# Notebook: a two-helix minibinder on an archaeal phosphoesterase

The most distinctive residue of this site is a phenylalanine held on a loop between two glycines, an aromatic side chain offered to whatever docks there. The target is a phosphoesterase from a Thermoproteota archaeon, and the sequence used may be one domain of it. The binder is a minibinder of 74 residues.

Target sequence: MRIMIGVISDTHDDLEAIRSALEVFSREEVESIIHLGDLISPFSLRELAKWQGRVDLLWGNNEGEALVAKLGVELGLKVHTSPTELTISNREILAFHGFGSASLTEKVARMIADSGEYDLVLFGHTHSPIVERRKSLLVNPGEACGKLTKRRTIALVDLDRMEAEIVEL

Starting binder sequence: MSRRERRELRRELAKRYLRVYLRLLRMVIRQGAYELMDYIAEEYERYSKDLSREIFEEFKRRYRELEREVERRR

Co-folded model of the target and the binder:
């Protein structure tokens, strides 16, 4: 039996992107979802919360965003600051949104994946989808909204095989 | 939630950040990617400095120890 997770990032209040992603995740029988950040408003939180399983959400650290984060918890999401360590199906996962510029974010992501300390490394922020097999599996789902790259993407990760696929919405 | 409870939650969050960021910095050192050290420390400071003064002072102390380790490796 496969354990699949859905990975989505950079939705930027595109509610249609969230709805489309949830339909794909449902069709692919995804067990749980990780949203890597830049979700933005309560409307997006409510759309994401329609998922009937586990959802992990990376959120901002300042007090201005605390109210939106509290709403996420009230809606049943597991809300984390970035970076965060997760364990799903006995797989050790490091998830983060970004570290400054896109190029520095990618350097940090690859450094972490090359350490071999995690099974899976997930990051967003750059809006560019990535799947790289390093000591860890390294995945960026790209941007679900497609505003910067013209590609609306999410990722599916098979935690049993440690394989990932980028899916266009 | 009381002011005391809020302070304790911020302290616990700051401890989680400290643990993860120190682990990242050790990865940097083991891989010889020393140019990333200052950048990672700046990111920690941006988000964690105001969570707990105590924990931030601990980060600075531990970071200085890591800098000395890097100097010994060069």
């Amino acid at each position: 039996m496969r354990i699949m997770i859905g990975v989505i990032s950079d939705t930027h209040d595109d509610l249609e992107a969230i709805r489309s992603a949830l339909e794909v995740f449902s069709r692919e029988e995804v067990e749980s979802i990780i949203h890597l950040g830049d979700l933005i408003s309560p409307f997006s939180l409510r759309e994401l919360a329609k998922w009937q399983g586990r959802v992990d959400l990376l959120w901002g650290n300042n007090e201005g965003e605390a109210l939106v984060a509290k709403l996420g918890v009230e809606l049943g999401l597991k809300v984390h600051t970035s970076p965060t360590e997760l364990t799903i199906s006995n797989r050790e996962i490091l998830a983060f949104h970004g570290f400054g510029s896109a190029s520095l974010t990618e350097k940090v992501a690859r450094m972490i994946a090359d350490s071999g300390e995690y099974d899976l490394v997930l990051f967003g922020h750059t809006h560019s989808p990535i799947v790289e097999r390093r000591k860890s599996l390294l995945v960026n789902p790209g941007e679900a909204c497609g505003k910067l790259t013209k590609r609306r993407t999410i990722a599916l990760v098979d935690l049993d095989r440690m394989e990932a696929e980028i899916v266009e919405l | 939630m009381s002011r005391r409870e809020r302070r304790e939650l911020r302290r616990e969050l700051a401890k989680r950040y400290l643990r993860v960021y120190l682990r990242l910095l050790r990865m940097v050192i083991r891989q010889g990617a020393y140019e990333l050290m200052d950048y990672i420390a700046e990111e920690y400071e941006r988000y964690s400095k105001d969570l707990s003064r105590e924990i931030f002072e601990e980060f600075k102390r531990r970071y200085r120890e890591l800098e000395r380790e890097v100097e010994r490796r060069r």

Nothing was measured at the bench: structures and binding effects alike are computational predictions.

That phenylalanine is F99 of the target. Around it the modelled site offered several other surfaces: a helix carrying M111, I112, D114 and S115; the acidic residues E85 and E117, with Y118 beside the latter; the loop T81, S82 and P83 leading into a strand; and N61 at one edge. The starting binder covered these with two helices. On helix 1, Y17, V20, Y21, R23, L24, M27, V28, R30 and Q31 made the contacts; on helix 2, L36, Y39, E43 and Y47 did. Each variant below was built on the current lead, the best-ranked design up to that point.

## The start of helix 1 and the acidic pair

The first variant carried two edits near the start of helix 1, R to N at position 6 and R to E at position 10. In the starting design, the binder's R6 had no lasting contact with the target, and R10 only grazed the target's E63. The predicted effect was neutral, and the starting design stayed the current lead. Neither N6 nor E10 held a steady contact. With so little interaction there to begin with, even a reversal of charge probably had little to act on.

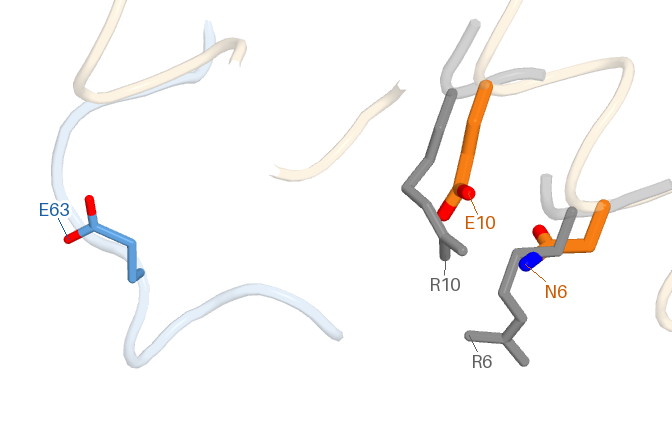
Close-up of R10E and R6N, with the old side chains in gray, the new ones in orange and the target's E63 in blue. These views use one predicted model apiece and draw its polar contacts as dashes; the text goes by what most predictions agree on, which may be fewer bonds.

The next edit was R to K at position 23, in the middle of helix 1. The binder's R23 formed salt bridges with the target's E85 and E117 and lay against Y118. The variant was predicted to bind far worse, so R23 was kept. In the model, K23 had no steady contact with the target at all. Lysine carries the same positive charge, so charge alone does not explain the loss, and the contacts leave the cause open.

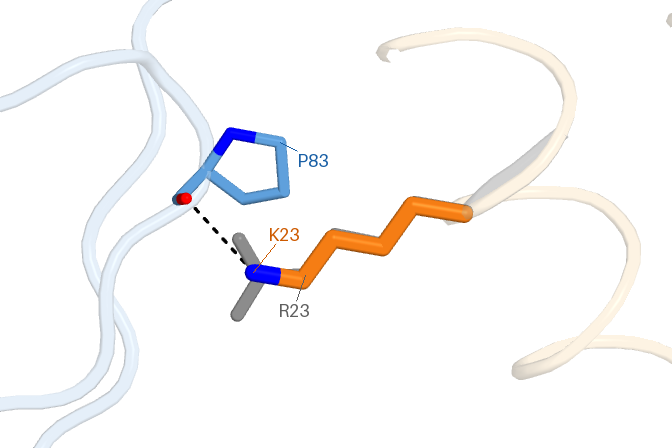
Close-up of R23K, with the old binder laid onto the new pose and the target's P83 drawn.

## The M111 helix and the F99 loop

Two edits came together next: Q to E at position 31, at the end of helix 1, and E to K at position 43, on helix 2. The binder's Q31 hydrogen-bonded to the backbone of the target's M111 and sat against M111, D114 and S115, while E43 lay on F99. The modelled interface deteriorated sharply, and neither edit was kept. E31 still touched M111 and S115 but lost the hydrogen bond and the contact with D114; K43 stayed on F99. Elsewhere, Y21 let go of F99 and L36 picked up V108. A negative charge at position 31, close to D114, may have been unfavorable, though the pair cannot be separated.

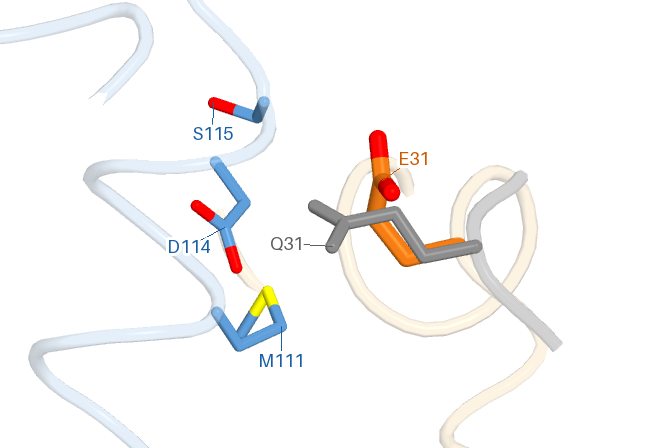
Close-up of Q31E, with the target's M111, D114 and S115 drawn.

Position 31 was changed again, this time Q to N, along with Y to I at position 39 on helix 2. Q31 had the contacts just described, and Y39 rested on the target's L104. This variant ranked far worse than the current lead, which was unchanged. The model did not settle on a trustworthy placement, so no new contacts can be read. Asparagine is shorter than glutamine and isoleucine lacks tyrosine's ring; either loss could have contributed.

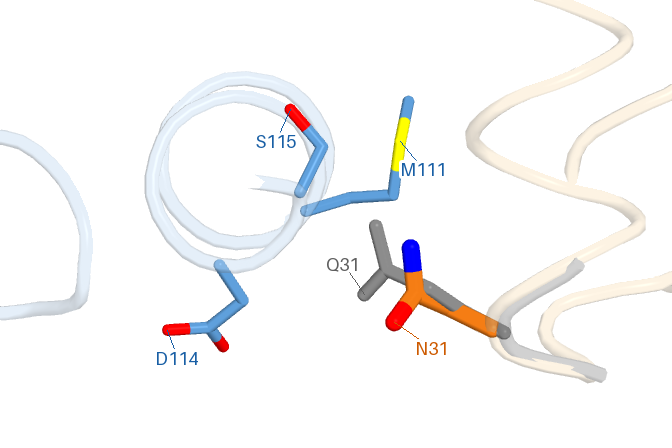
Close-up of Q31N, with the variant laid onto the earlier design's pose and the target's M111, D114 and S115 drawn.

The following variant paired M to K at position 27, on helix 1, with E to D at position 43. The binder's M27 was among its most connected residues, touching the target's M111, I112, S115, E117 and Y118; E43 lay on F99. The double edit was predicted to destabilize the complex strongly, and it was dropped. Again the binder had no reliably modelled position. A charged lysine in place of methionine probably suits the nonpolar M111 and I112 poorly, even with E117 nearby, but the share of E43D is unknown.

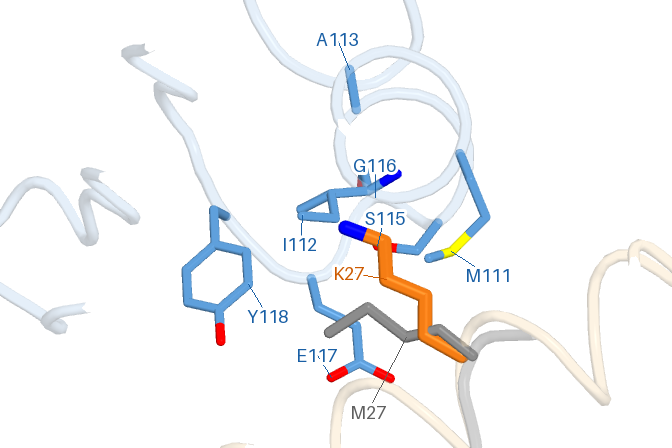
Close-up of M27K, with the variant laid onto the earlier design's pose and the target's M111, I112, A113, S115, G116, E117 and Y118 drawn.

A single edit came next, A to L at position 33, in the loop joining the two helices. The binder's A33 had no steady contact with the target. The predicted effect was positive, and A33L was carried forward into the new current lead. L33 now lay against the target's M111. The likely reason is simple: a larger nonpolar side chain reached a nonpolar neighbor that alanine was too small to use.

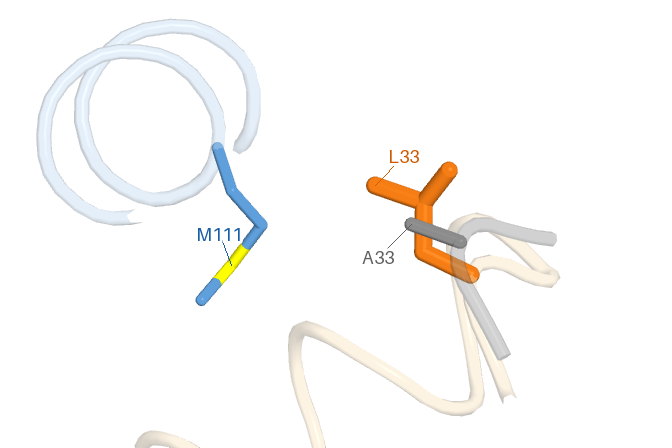
Close-up of A33L, with the target's M111 drawn.

## The acidic pair again, and the P83 edge

With L33 in place, R to K at position 23 was tried a second time. In this lead, the binder's R23 bridged the target's E85 and E117, lay against Y118 and also hydrogen-bonded to it. This time the variant ranked level with the current lead, which kept its arginine. K23 held both salt bridges and touched E117, but gave up Y118. Where the modelled pose held, a positive charge between two acids seemed to be enough; why the same edit had fared so badly earlier remains unexplained.

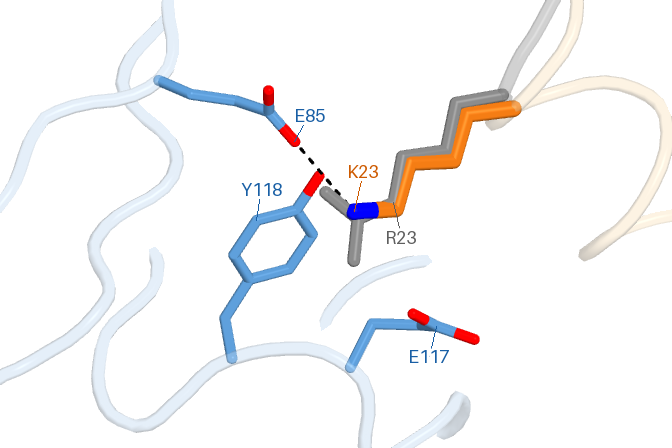
Close-up of R23K, with the target's E85, E117 and Y118 drawn.

Two edits followed, V to I at position 20 on helix 1 and E to H at position 43 on helix 2. The binder's V20 lay on the target's P83, and E43 on F99. The modelled interface improved, and both edits were carried forward. I20 touched T84 and E85 as well as P83, while H43 stayed on F99 and hydrogen-bonded to the backbone of G98. Y17 also gained contact with P83. Isoleucine's extra bulk probably helped it cover more of the strand, but the two edits were never tested apart.

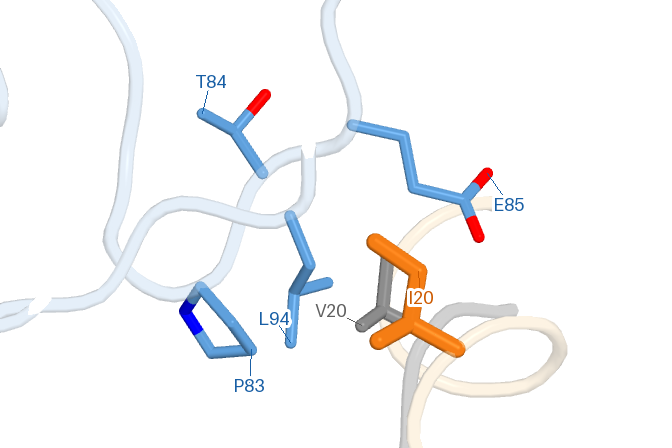
Close-up of V20I, with the target's P83, T84, E85 and L94 drawn.

The next variant combined R to A at position 23 with M to D at position 27. R23 still bridged E85 and E117 and engaged Y118; M27 still covered M111, I112, S115, E117 and Y118. Together the edits were predicted to weaken binding severely, and the current lead stood. No dependable pose emerged. The pair removed a positive charge facing two acids and added a negative one near E117, which would be expected to work against the complex.

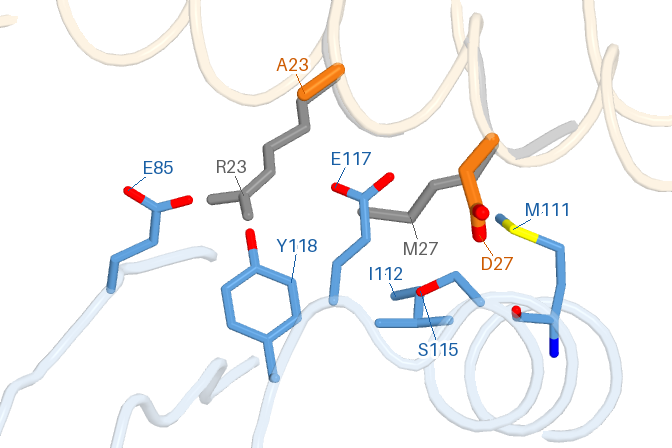
Close-up of M27D and R23A, with the variant laid onto the earlier design's pose and the target's E85, M111, I112, S115, E117 and Y118 drawn.

Next came I to H at position 20, together with V to M at position 28, one helical turn beyond position 24. The binder's I20 touched the target's P83, T84 and E85, and V28 lay on M111. The variant ranked far worse, and neither edit was kept. H20 actually gained hydrogen bonds, to T81 and to the backbone of T81 and P83, and still touched P83 and T84. M28 only brushed V108 and I112. The whole binder shifted: L13 lost T81, Y17 lost P83 and the salt bridge from R19 to E85 disappeared, while M1 reached L67, L9 reached A66 and R23 lay against E85. The new polar contacts apparently did not make up for the contacts lost.

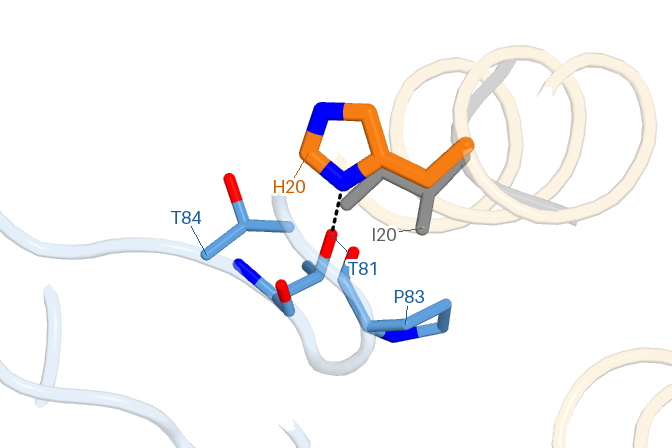
Close-up of I20H, with the old binder laid onto the new pose and the target's T81, P83 and T84 drawn.

## From the rim of helix 2 to the I112 and P83 surfaces

The next edit was E to D at position 35, near the start of helix 2. The binder's E35 had no steady contact with the target. The computed ranking did not move, and the current lead was retained. D35 made only a light contact with the target's K107. The edit kept the negative charge and shortened the side chain slightly, a small change at a spot that carried little.

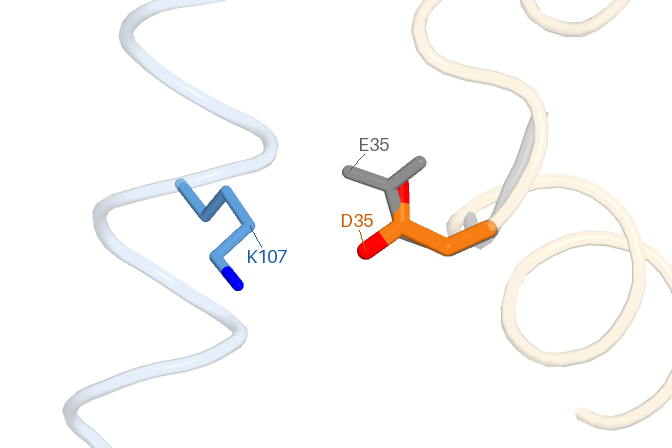
Close-up of E35D, with the target's K107 drawn.

Position 24, in the middle of helix 1, was then edited from L to Y. The binder's L24 lay against the target's F99 and I112. The variant was predicted to bind far worse, and leucine stayed. The model gave no placement that could be trusted. As this was a lone edit, the result belongs to it: tyrosine is bulkier and more polar than leucine, and it was probably a poor fit between these nonpolar residues.

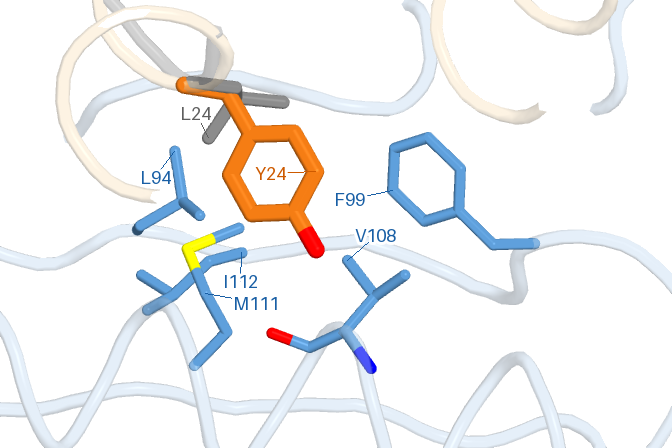
Close-up of L24Y, with the variant laid onto the earlier design's pose and the target's L94, F99, V108, M111 and I112 drawn.

Two helix 1 edits came next, I to Y at position 20 and M to V at position 27. I20 touched the target's P83, T84 and E85, and M27 touched M111, I112, S115, E117 and Y118. The predicted effect was strongly negative, so both original residues remained. The binder was not placed with confidence. Tyrosine is much larger than isoleucine and valine is smaller than methionine, so a mismatch in size at either position is plausible.

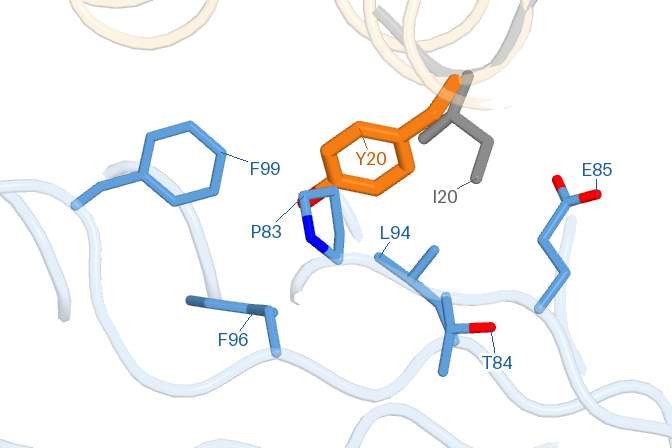
Close-up of I20Y, with the variant laid onto the earlier design's pose and the target's P83, T84, E85, L94, F96 and F99 drawn.

Position 20 was then edited alone, from I to R, with the same three target residues beneath it. The modelled complex was strongly destabilized, and I20 was kept. Once more there was no reliable pose to read. Although E85 was close by, a long charged side chain probably could not replace isoleucine's nonpolar contact with P83.

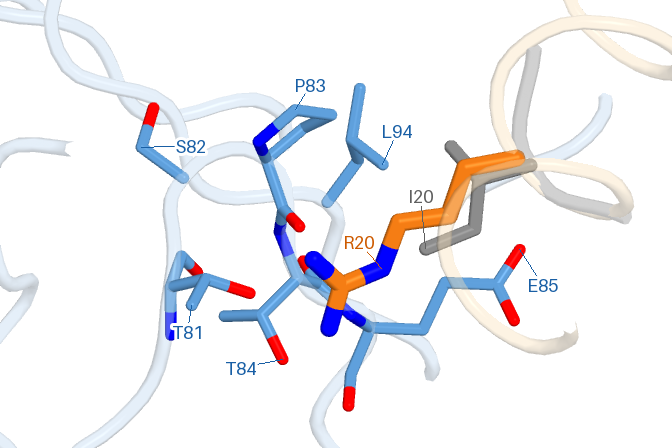
Close-up of I20R, with the variant laid onto the earlier design's pose and the target's T81, S82, P83, T84, E85 and L94 drawn.

## The N61 and T81 edge

This variant joined Y to V at position 17, on helix 1, with S to F at position 48, on helix 2. The binder's Y17 hydrogen-bonded to the target's N61 and lay against T81 and P83; S48 had no steady contact. The pair was predicted to stabilize the complex, and both edits were carried forward. V17 merely skimmed T81, whereas F48 now lay firmly against it. The large aromatic side chain at position 48 may have made up for the contacts given up at position 17, but no variant separated the two.

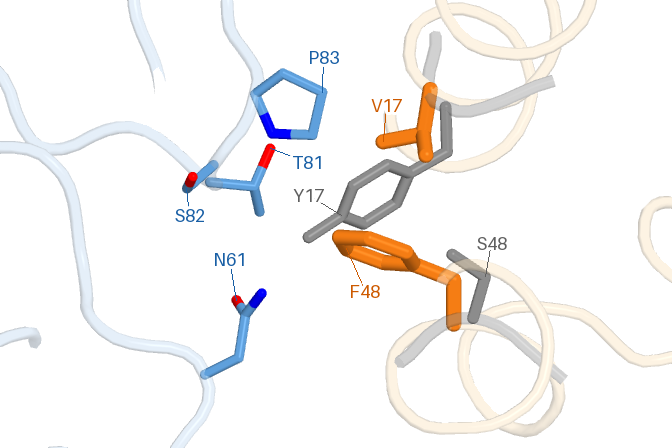
Close-up of Y17V and S48F, with the target's N61, T81, S82 and P83 drawn.

## The whole interface

That last variant was the best design overall, and it ranked far better than the starting one. It differed by five edits: Y17V, V20I, A33L, E43H and S48F. In its confidently modelled interface, R19 bridged the target's E85, R23 bridged E85 and E117, and Q31 kept its hydrogen bond to the backbone of M111. H43 still lay on F99, though its hydrogen bond to G98 was no longer present.

Final binder sequence: MSRRERRELRRELAKRVLRIYLRLLRMVIRQGLYELMDYIAEHYERYFKDLSREIFEEFKRRYRELEREVERRR

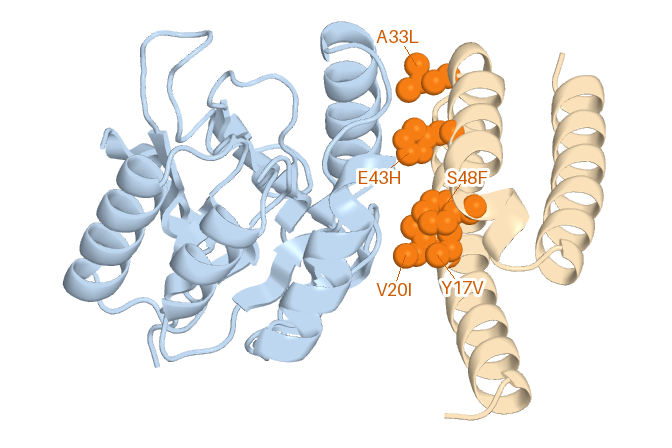
The whole final complex, with the target in pale blue, the binder in pale orange and the side chains that differ from the start shown as orange spheres.

## What this target wants from a binder

The predictions favored a nonpolar core on helix 1. Position 20, facing P83, T84 and E85, ranked best with isoleucine; arginine alone was heavily penalized, and histidine and tyrosine fared as badly in paired edits. Position 24 needed leucine rather than tyrosine against F99 and I112. Position 27 favored methionine: lysine, aspartate and valine all ranked far worse, though always alongside another edit.

Between E85 and E117, position 23 called for a positive charge. Arginine was the safer choice, since lysine matched it in one background and ranked far worse in another. Position 31 favored glutamine, which reaches the backbone of M111; glutamate and asparagine both came with large predicted losses, again in pairs. Leucine at position 33 was a clear predicted gain on M111, tested by itself.

On helix 2, histidine at position 43 and phenylalanine at position 48 belonged to improved pairs, so their separate worth is unproven, as is that of tyrosine at position 39 on L104. Positions 6, 10 and 35, which barely met the target, tolerated change. What the predictions advise against is placing charge or a poorly sized side chain in the nonpolar core, and counting new hydrogen bonds as a gain when the rest of the interface shifts to make them.